# Shaping a minibinder against cellular retinoic acid-binding protein 1

Cellular retinoic acid-binding protein 1 is a small protein that carries retinoic acid inside cells. The site studied here combined a helical stretch of this target with neighbouring loops and a strand, and the binder was a helical miniprotein of 69 residues.

Target sequence: MVDAFCATWKLVDSENFDEYMKALGVGFATRQVGNVTKPTVIISQEGDKVVIRTQSTFKNTEIAFKLGEEFDEATADDRNCKSTVTLEEDKLVHVQKWDGKETKFVREIKDGKLIMNLTFEDIHAVRTYEKA

Starting binder: SLREAYEELTPEEKRTVEENREDVIEQLAEAARNAREAVEEGEISEEEAREFLAELLRFLAKVYPFLFQ

Backbone model:
């Protein structure tokens, strides 16, 4: 159920995220923003769409999508992706595709925390959020 | 002056600055430490690090002018 993801979440831990961003080709300055910020992520349902708002000290972003429907996503690191988000066995699976490449974010609720597993090629990163 | 940069912020930006001041300073200090380390590791040049740090200081002067009094 998407309902379990619908909350306000604050980043409390990040593992291997710099290496993940390096593998994607993210430049040094942009990586430092990603490395040092602790964003607030607001996940909500608005009709048949899921909305994910990310708020940080320096930038706010928003995506809105229908589960299973491909959408265009412009990322904070300037990729223009074809993206799909599905709900698979209580996990929210977000796939971004661009230039023949693919990265995946798998979000799950574990012990009341939001765990986001990021993969690109053989690089894995984990970002952990708690309810704000 | 640096105070003028703060006064040019929108009301929302001013609220963000005041509500998150401690976090912003900590985050920018961490970024500065990361830049020094990146020079030592050979990822960026000293010139690239100086330019990055100059941009951080310009941002701080815009957002937190009282830190530069």
């Amino acid at each position: 159920m998407v309902d379990a993801f619908c909350a306000t979440w604050k980043l409390v831990d990040s593992e291997n995220f710099d290496e993940y961003m390096k593998a994607l080709g993210v430049g040094f300055a942009t990586r430092q923003v990603g490395n040092v910020t602790k964003p607030t992520v607001i996940i909500s349902q608005e009709g048949d769409k899921v909305v994910i708002r990310t708020q940080s000290t320096f930038k706010n972003t928003e995506i809105a999508f229908k589960l299973g429907e491909e959408f265009d996503e412009a990322t904070a690191d300037d990729r223009n992706c074809k993206s799909t988000v599905t709900l698979e066995e209580d996990k929210l699976v977000h796939v971004q595709k661009w230039d023949g490449k693919e990265t995946k974010f798998v979000r799950e609720i574990k012990d009341g925390k939001l765990i986001m597993n990021l993969t690109f090629e053989d690089i894995h990163a984990v970002r952990t959020y708690e309810k704000a | 002056s640096l105070r003028e940069a703060y006064e040019e912020l929108t009301p929302e930006e001013k609220r963000t600055v005041e509500e998150n001041r401690e976090d912003v300073i900590e985050q920018l200090a961490e970024a500065a430490r990361n830049a020094r380390e990146a020079v030592e590791e050979g990822e960026i040049s000293e010139e690239e690090a100086r330019e990055f740090l100059a941009e951080l200081l310009r941002f701080l002067a815009k957002v937190y002018p009282f830190l530069f009094q």

The target's helices supplied Lys22, Phe28, Ala29, Arg31, Gln32, Val33, Asn35 and Val36 to the site, its loops Thr37, Thr57 and Phe58, and a strand Asn60. All structures and binding changes here were computed, and none was measured in the lab. Each step made one or more substitutions in the incumbent, the best binder so far, and was judged against it.

## The binder's loop and tail

Step 1 was p.Glu43Gln, in a binder loop where the glutamate formed a salt bridge with target Arg31. The predicted hold on the target became looser. No reliable bound arrangement emerged for the variant. Glutamine keeps glutamate's size but lacks its charge, so the charge probably mattered.

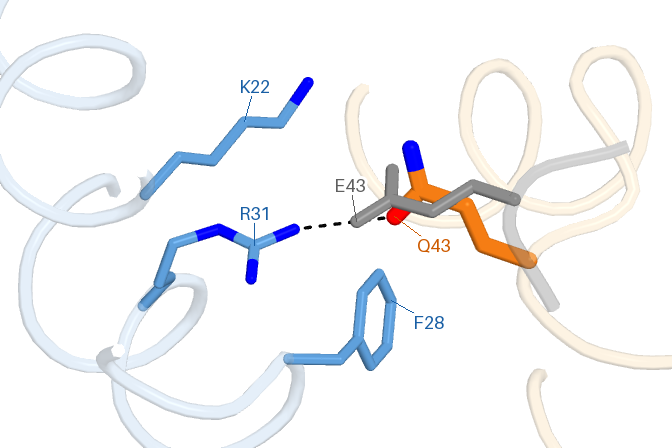
The p.Glu43Gln substitution near target Lys22, Phe28 and Arg31, with the old side chain gray, the new one orange and target residues blue. Each close-up shows one of several predicted models, with close polar atoms joined by dashes; the text counts only contacts that most of the models share.

Step 2, p.Phe66Glu, replaced a tail residue that had no lasting contact with the target. It was expected to improve binding greatly, and the variant became the incumbent. The glutamate made no lasting contact either, so the interface did not explain the gain. Removing an exposed hydrophobic ring may have favored the binder's fold.

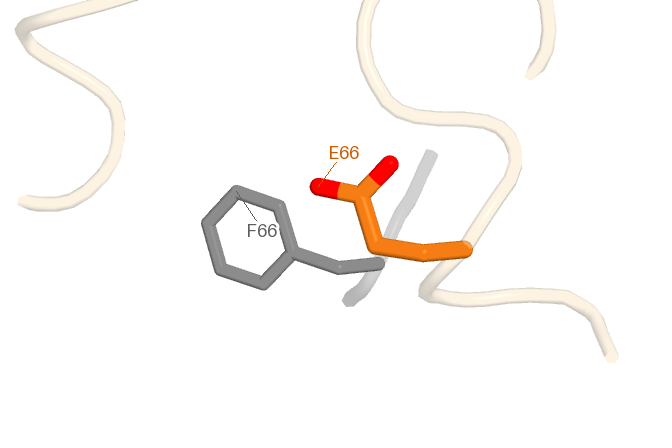
The p.Phe66Glu substitution, with no target residue close enough to draw.

## Helix 3 along the target's surface

Step 3 was p.Gln27Lys, in the binder's helix 3. The glutamine lay against target Val36 and Thr37 and hydrogen-bonded to Thr57. The prediction was a large impairment. Lysine kept only the Val36 contact, and the binder shifted. Binder Glu41, Phe59 and Val63 reached target Lys22, Val33 and Thr57 respectively, while Glu30 left target Val36 and Phe59 left target Phe58. Glutamine's neutral amide, which can both donate and accept hydrogen bonds, probably fitted better than a longer, charged chain.

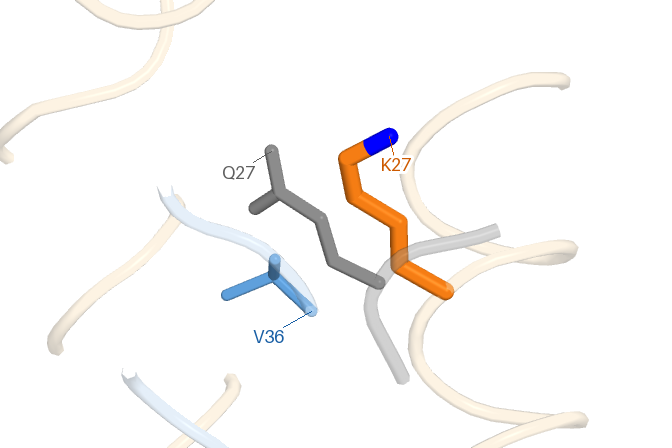
The p.Gln27Lys substitution beside target Val36.

Step 4, p.Gln27Asn/p.Glu43Val, changed that same glutamine along with the loop glutamate, which now paired with both target Lys22 and Arg31. The variant showed much poorer predicted binding, and its placement was uncertain. Asparagine may have been too short to reach Thr57, and valine cannot form salt bridges, but their effects could not be separated.

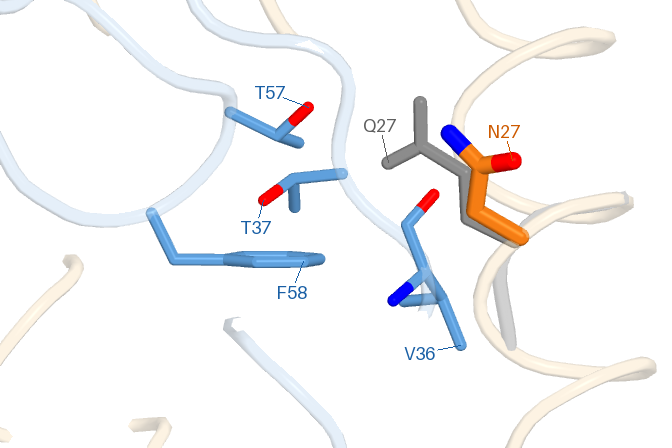
The p.Gln27Asn substitution near target Val36, Thr37, Thr57 and Phe58.

Step 5 made p.Ala38Ile, where the binder's alanine rested on target Phe28. The modelled hold was far looser. The variant found no dependable position, suggesting that a branched side chain crowded a space that suited a methyl group.

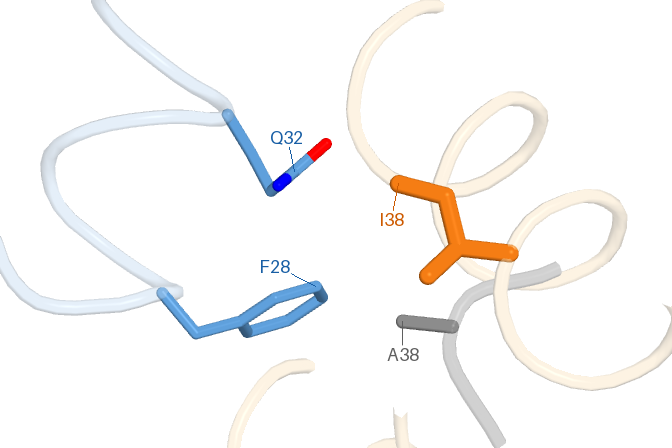
The p.Ala38Ile substitution beside target Phe28 and Gln32.

Step 6, p.Gln27Lys/p.Ala31Gly, replaced the glutamine bonded to target Thr57 and an alanine that only grazed target Gln32 and Val36. The pair was expected to weaken binding severely. Neither new residue held a contact. The binder moved much as in step 3, and its Asn34 also met target Phe28. Since lysine alone had already cost a great deal, glycine's share remained unclear.

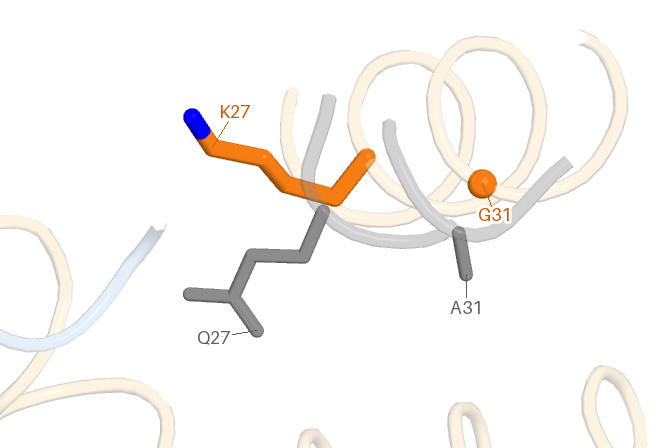
The p.Gln27Lys/p.Ala31Gly substitutions, with no target residue in drawing range.

Step 7 tested p.Ala31Gly alone, removing the methyl group that brushed target Gln32 and Val36. A large impairment was predicted. No trustworthy complex emerged. Glycine favors helices much less than alanine, so it may have unsettled helix 3 as well as leaving a small gap.

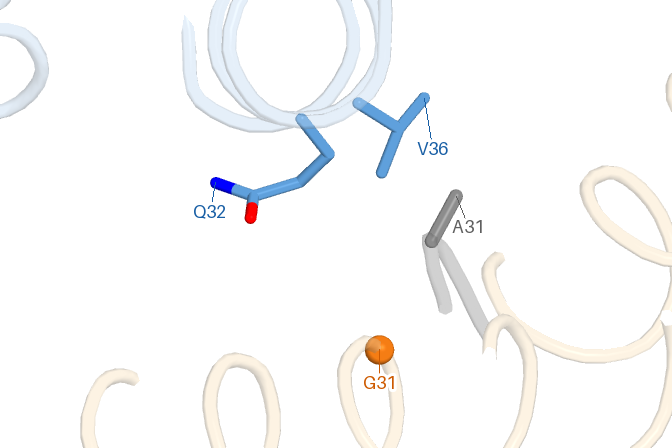
The p.Ala31Gly substitution opposite target Gln32 and Val36.

## The flanks and centre of the interface

Step 8 was p.Leu2Ile, in the binder's helix 1, where leucine leaned on target Phe58. The variant showed better computed binding and became the incumbent, retaining Glu66. Isoleucine only skimmed target Val33 in this model, so the contacts gave no clear reason for the gain.

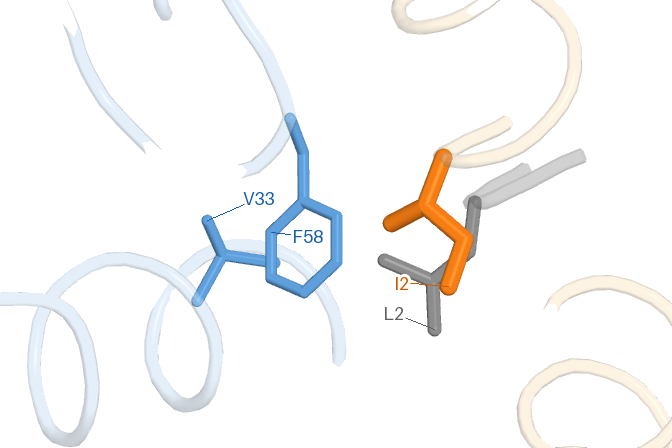
The p.Leu2Ile substitution near target Val33 and Phe58.

Step 9 repeated p.Gln27Lys in this new incumbent, whose glutamine still touched target Val36, Thr37 and Thr57. The predicted hold was much looser. Lysine again kept only Val36 as the binder shifted. Binder Asn34 settled against target Gln32 and Glu41 paired with target Lys22, but binder Glu13, Leu28 and Glu30 lost their contacts with target Asn60, Phe58 and Val36 respectively. The repetition suggested that Gln27 helped set the whole binder's position.

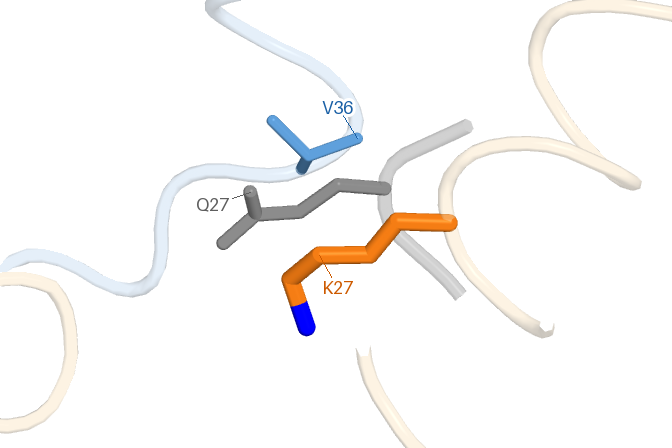
The p.Gln27Lys substitution next to target Val36.

Step 10, p.Val63Met, altered a residue in the binder's helix 4 that made no persistent target contact. It was expected to weaken binding. Methionine made none either, although binder Asn34 packed against target Gln32 and binder Glu13 lost its hydrogen bond to target Asn60. The longer chain may have disturbed the binder's own packing.

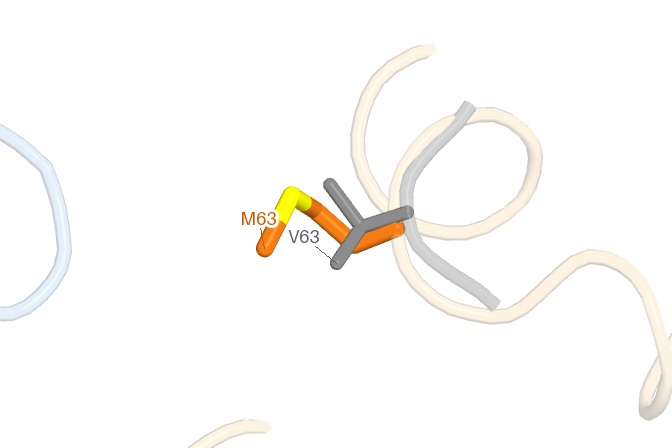
The p.Val63Met substitution, with no target residue near enough to show.

Step 11, p.Gln27Ser/p.Asn34Phe, replaced binder amides that hydrogen-bonded to target Thr57 and Gln32 respectively. The forecast was a large impairment. The variant could not be placed with confidence. Serine probably lacked reach, and phenylalanine put a bulky ring where a hydrogen bond had been, but neither was tested alone.

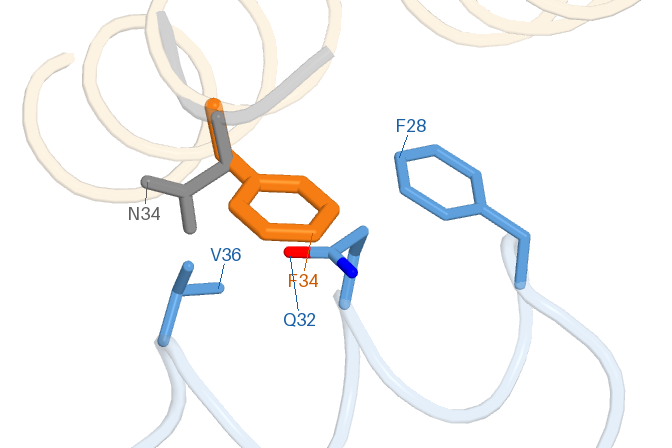
The p.Asn34Phe substitution near target Phe28, Gln32 and Val36.

Step 12, p.Glu13Ile/p.Glu43Pro, removed the binder's helix 2 glutamate, bonded to target Asn60, and the loop glutamate paired with target Arg31. The variant showed far poorer predicted binding. Isoleucine merely brushed target Ser56, Thr57, Lys59 and Asn60, and proline held no contact, while binder Ala5 came against target Phe58. Losing either polar link could have been responsible.

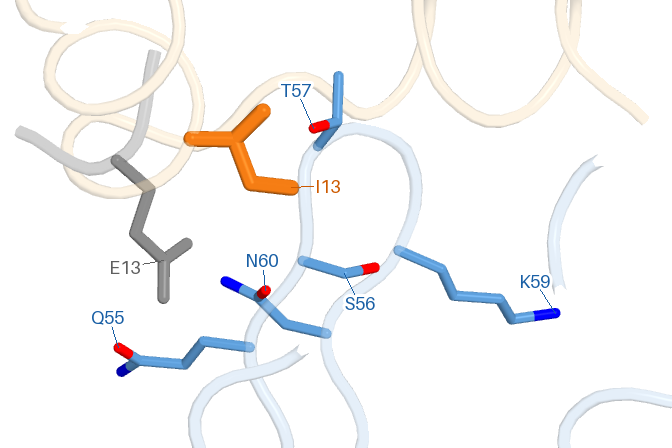
The p.Glu13Ile substitution near target Ser56, Thr57, Lys59 and Asn60.

## Helices 3 and 4

Step 13 was p.Ile25Val/p.Lys62Arg, in the binder's helices 3 and 4, at positions without lasting target contacts. The modelled hold was tighter, and both substitutions joined Ile2 and Glu66 in the incumbent. Neither new residue engaged the target, so the gain was unexplained and could not be assigned to either one.

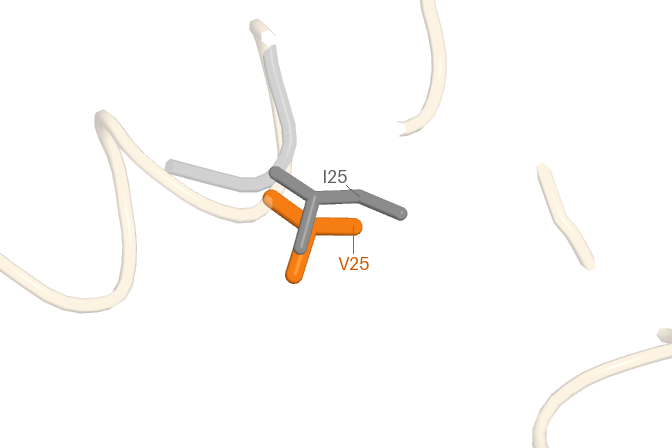
The p.Ile25Val substitution, with no target residue close enough to draw.

Step 14 revisited p.Val63Met, where the valine still had no steady partner on the target. This time it was expected to weaken binding sharply. Methionine stayed clear of the target, but the binder moved. Its Leu56 and Leu60 met target Phe58, and its Tyr64 hydrogen-bonded to the backbone of target Thr57. Binder Glu13 again lost target Asn60, and Glu43 lost a contact with target Phe28. As in step 10, the effect was probably indirect.

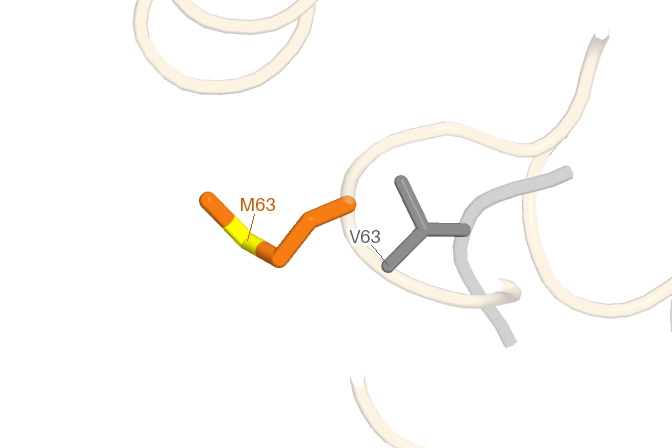
The p.Val63Met substitution, with no target residue in drawing range.

Step 15, p.Leu56Phe, enlarged a helix 4 residue that had no stable target contact. The prediction was an impairment. The new ring packed against target Gln32 and Val36, and in the shifted complex binder Asn34, Glu41 and Phe59 reached target Phe28, Lys22 and Val33 respectively. However, binder Gln27 left target Val36 and Thr37, and Glu13 left target Asn60. The added bulk apparently bought new contacts at the expense of more useful ones.

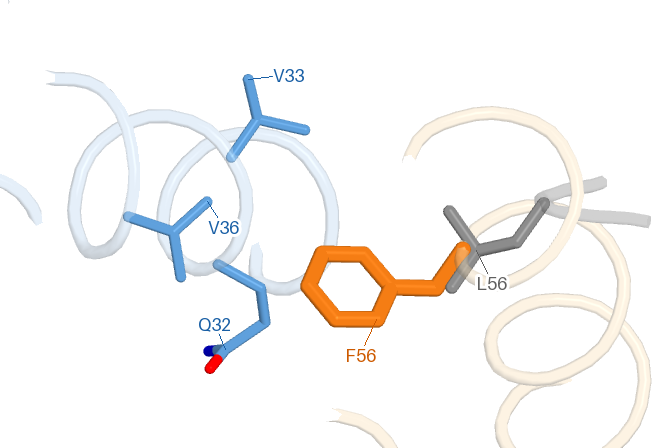
The p.Leu56Phe substitution near target Gln32, Val33 and Val36.

Step 16 was p.Glu30Gln, where the binder's glutamate lay against target Val36. The variant showed much poorer computed binding. Glutamine preserved that contact, and the only loss was between binder Glu43 and target Phe28. This hardly explained so large an effect, though the negative charge may have mattered.

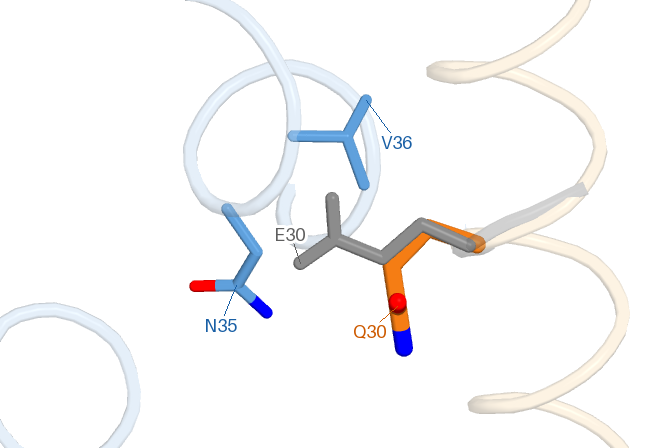
The p.Glu30Gln substitution beside target Asn35 and Val36.

## The assembled interface

The best design came from step 13 and carried p.Leu2Ile/p.Ile25Val/p.Lys62Arg/p.Phe66Glu. It was predicted to bind far better than the starting binder, with a confidently modelled interface. Of the changed residues, only Ile2 packed against the target, resting on Phe58 in this model.

Final binder: SIREAYEELTPEEKRTVEENREDVVEQLAEAARNAREAVEEGEISEEEAREFLAELLRFLARVYPELFQ

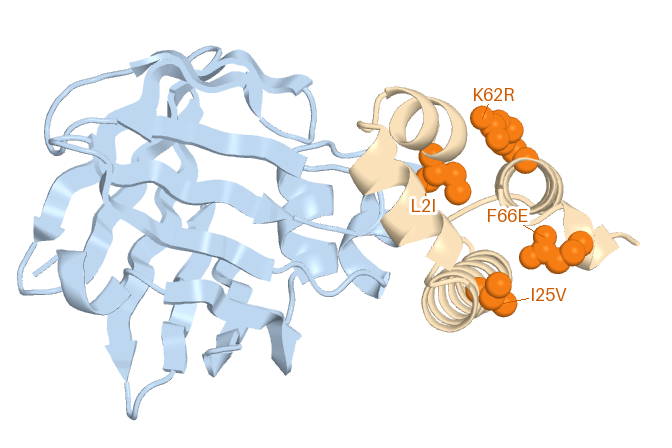
The whole final complex, with the target pale blue, the binder pale orange and side chains that differ from the start as orange spheres.

## What the target wants

The predictions favored nonpolar cover for the target's exposed phenylalanines. Binder Ala35, Ala38, Ile44 and Phe52 surrounded target Phe28, with Phe52 also reaching Ala29 and Gln32, while binder Ile2, Leu28 and Phe59 covered target Phe58. Of these binder positions, only 2 and 38 were varied.

Among the polar positions, the clearest preferences were glutamine at binder position 27, bonding to target Thr57, and glutamate at 43, facing target Lys22 and Arg31. Glutamate was also favored at 30, for less obvious reasons. Binder Glu13 and Asn34, hydrogen-bonded to target Asn60 and Gln32, seemed worth keeping, though they were changed only in combinations. Away from the contacts, the models favored Glu66 and the Val25 and Arg62 pair.

The predictions argued against removing the charge at binder position 30 or 43, putting lysine at 27 or glycine at 31, and adding bulk at 38, 56 or 63. Every variant that shifted the binder gained some contacts yet lost predicted binding, so the models favored preserving the existing fit.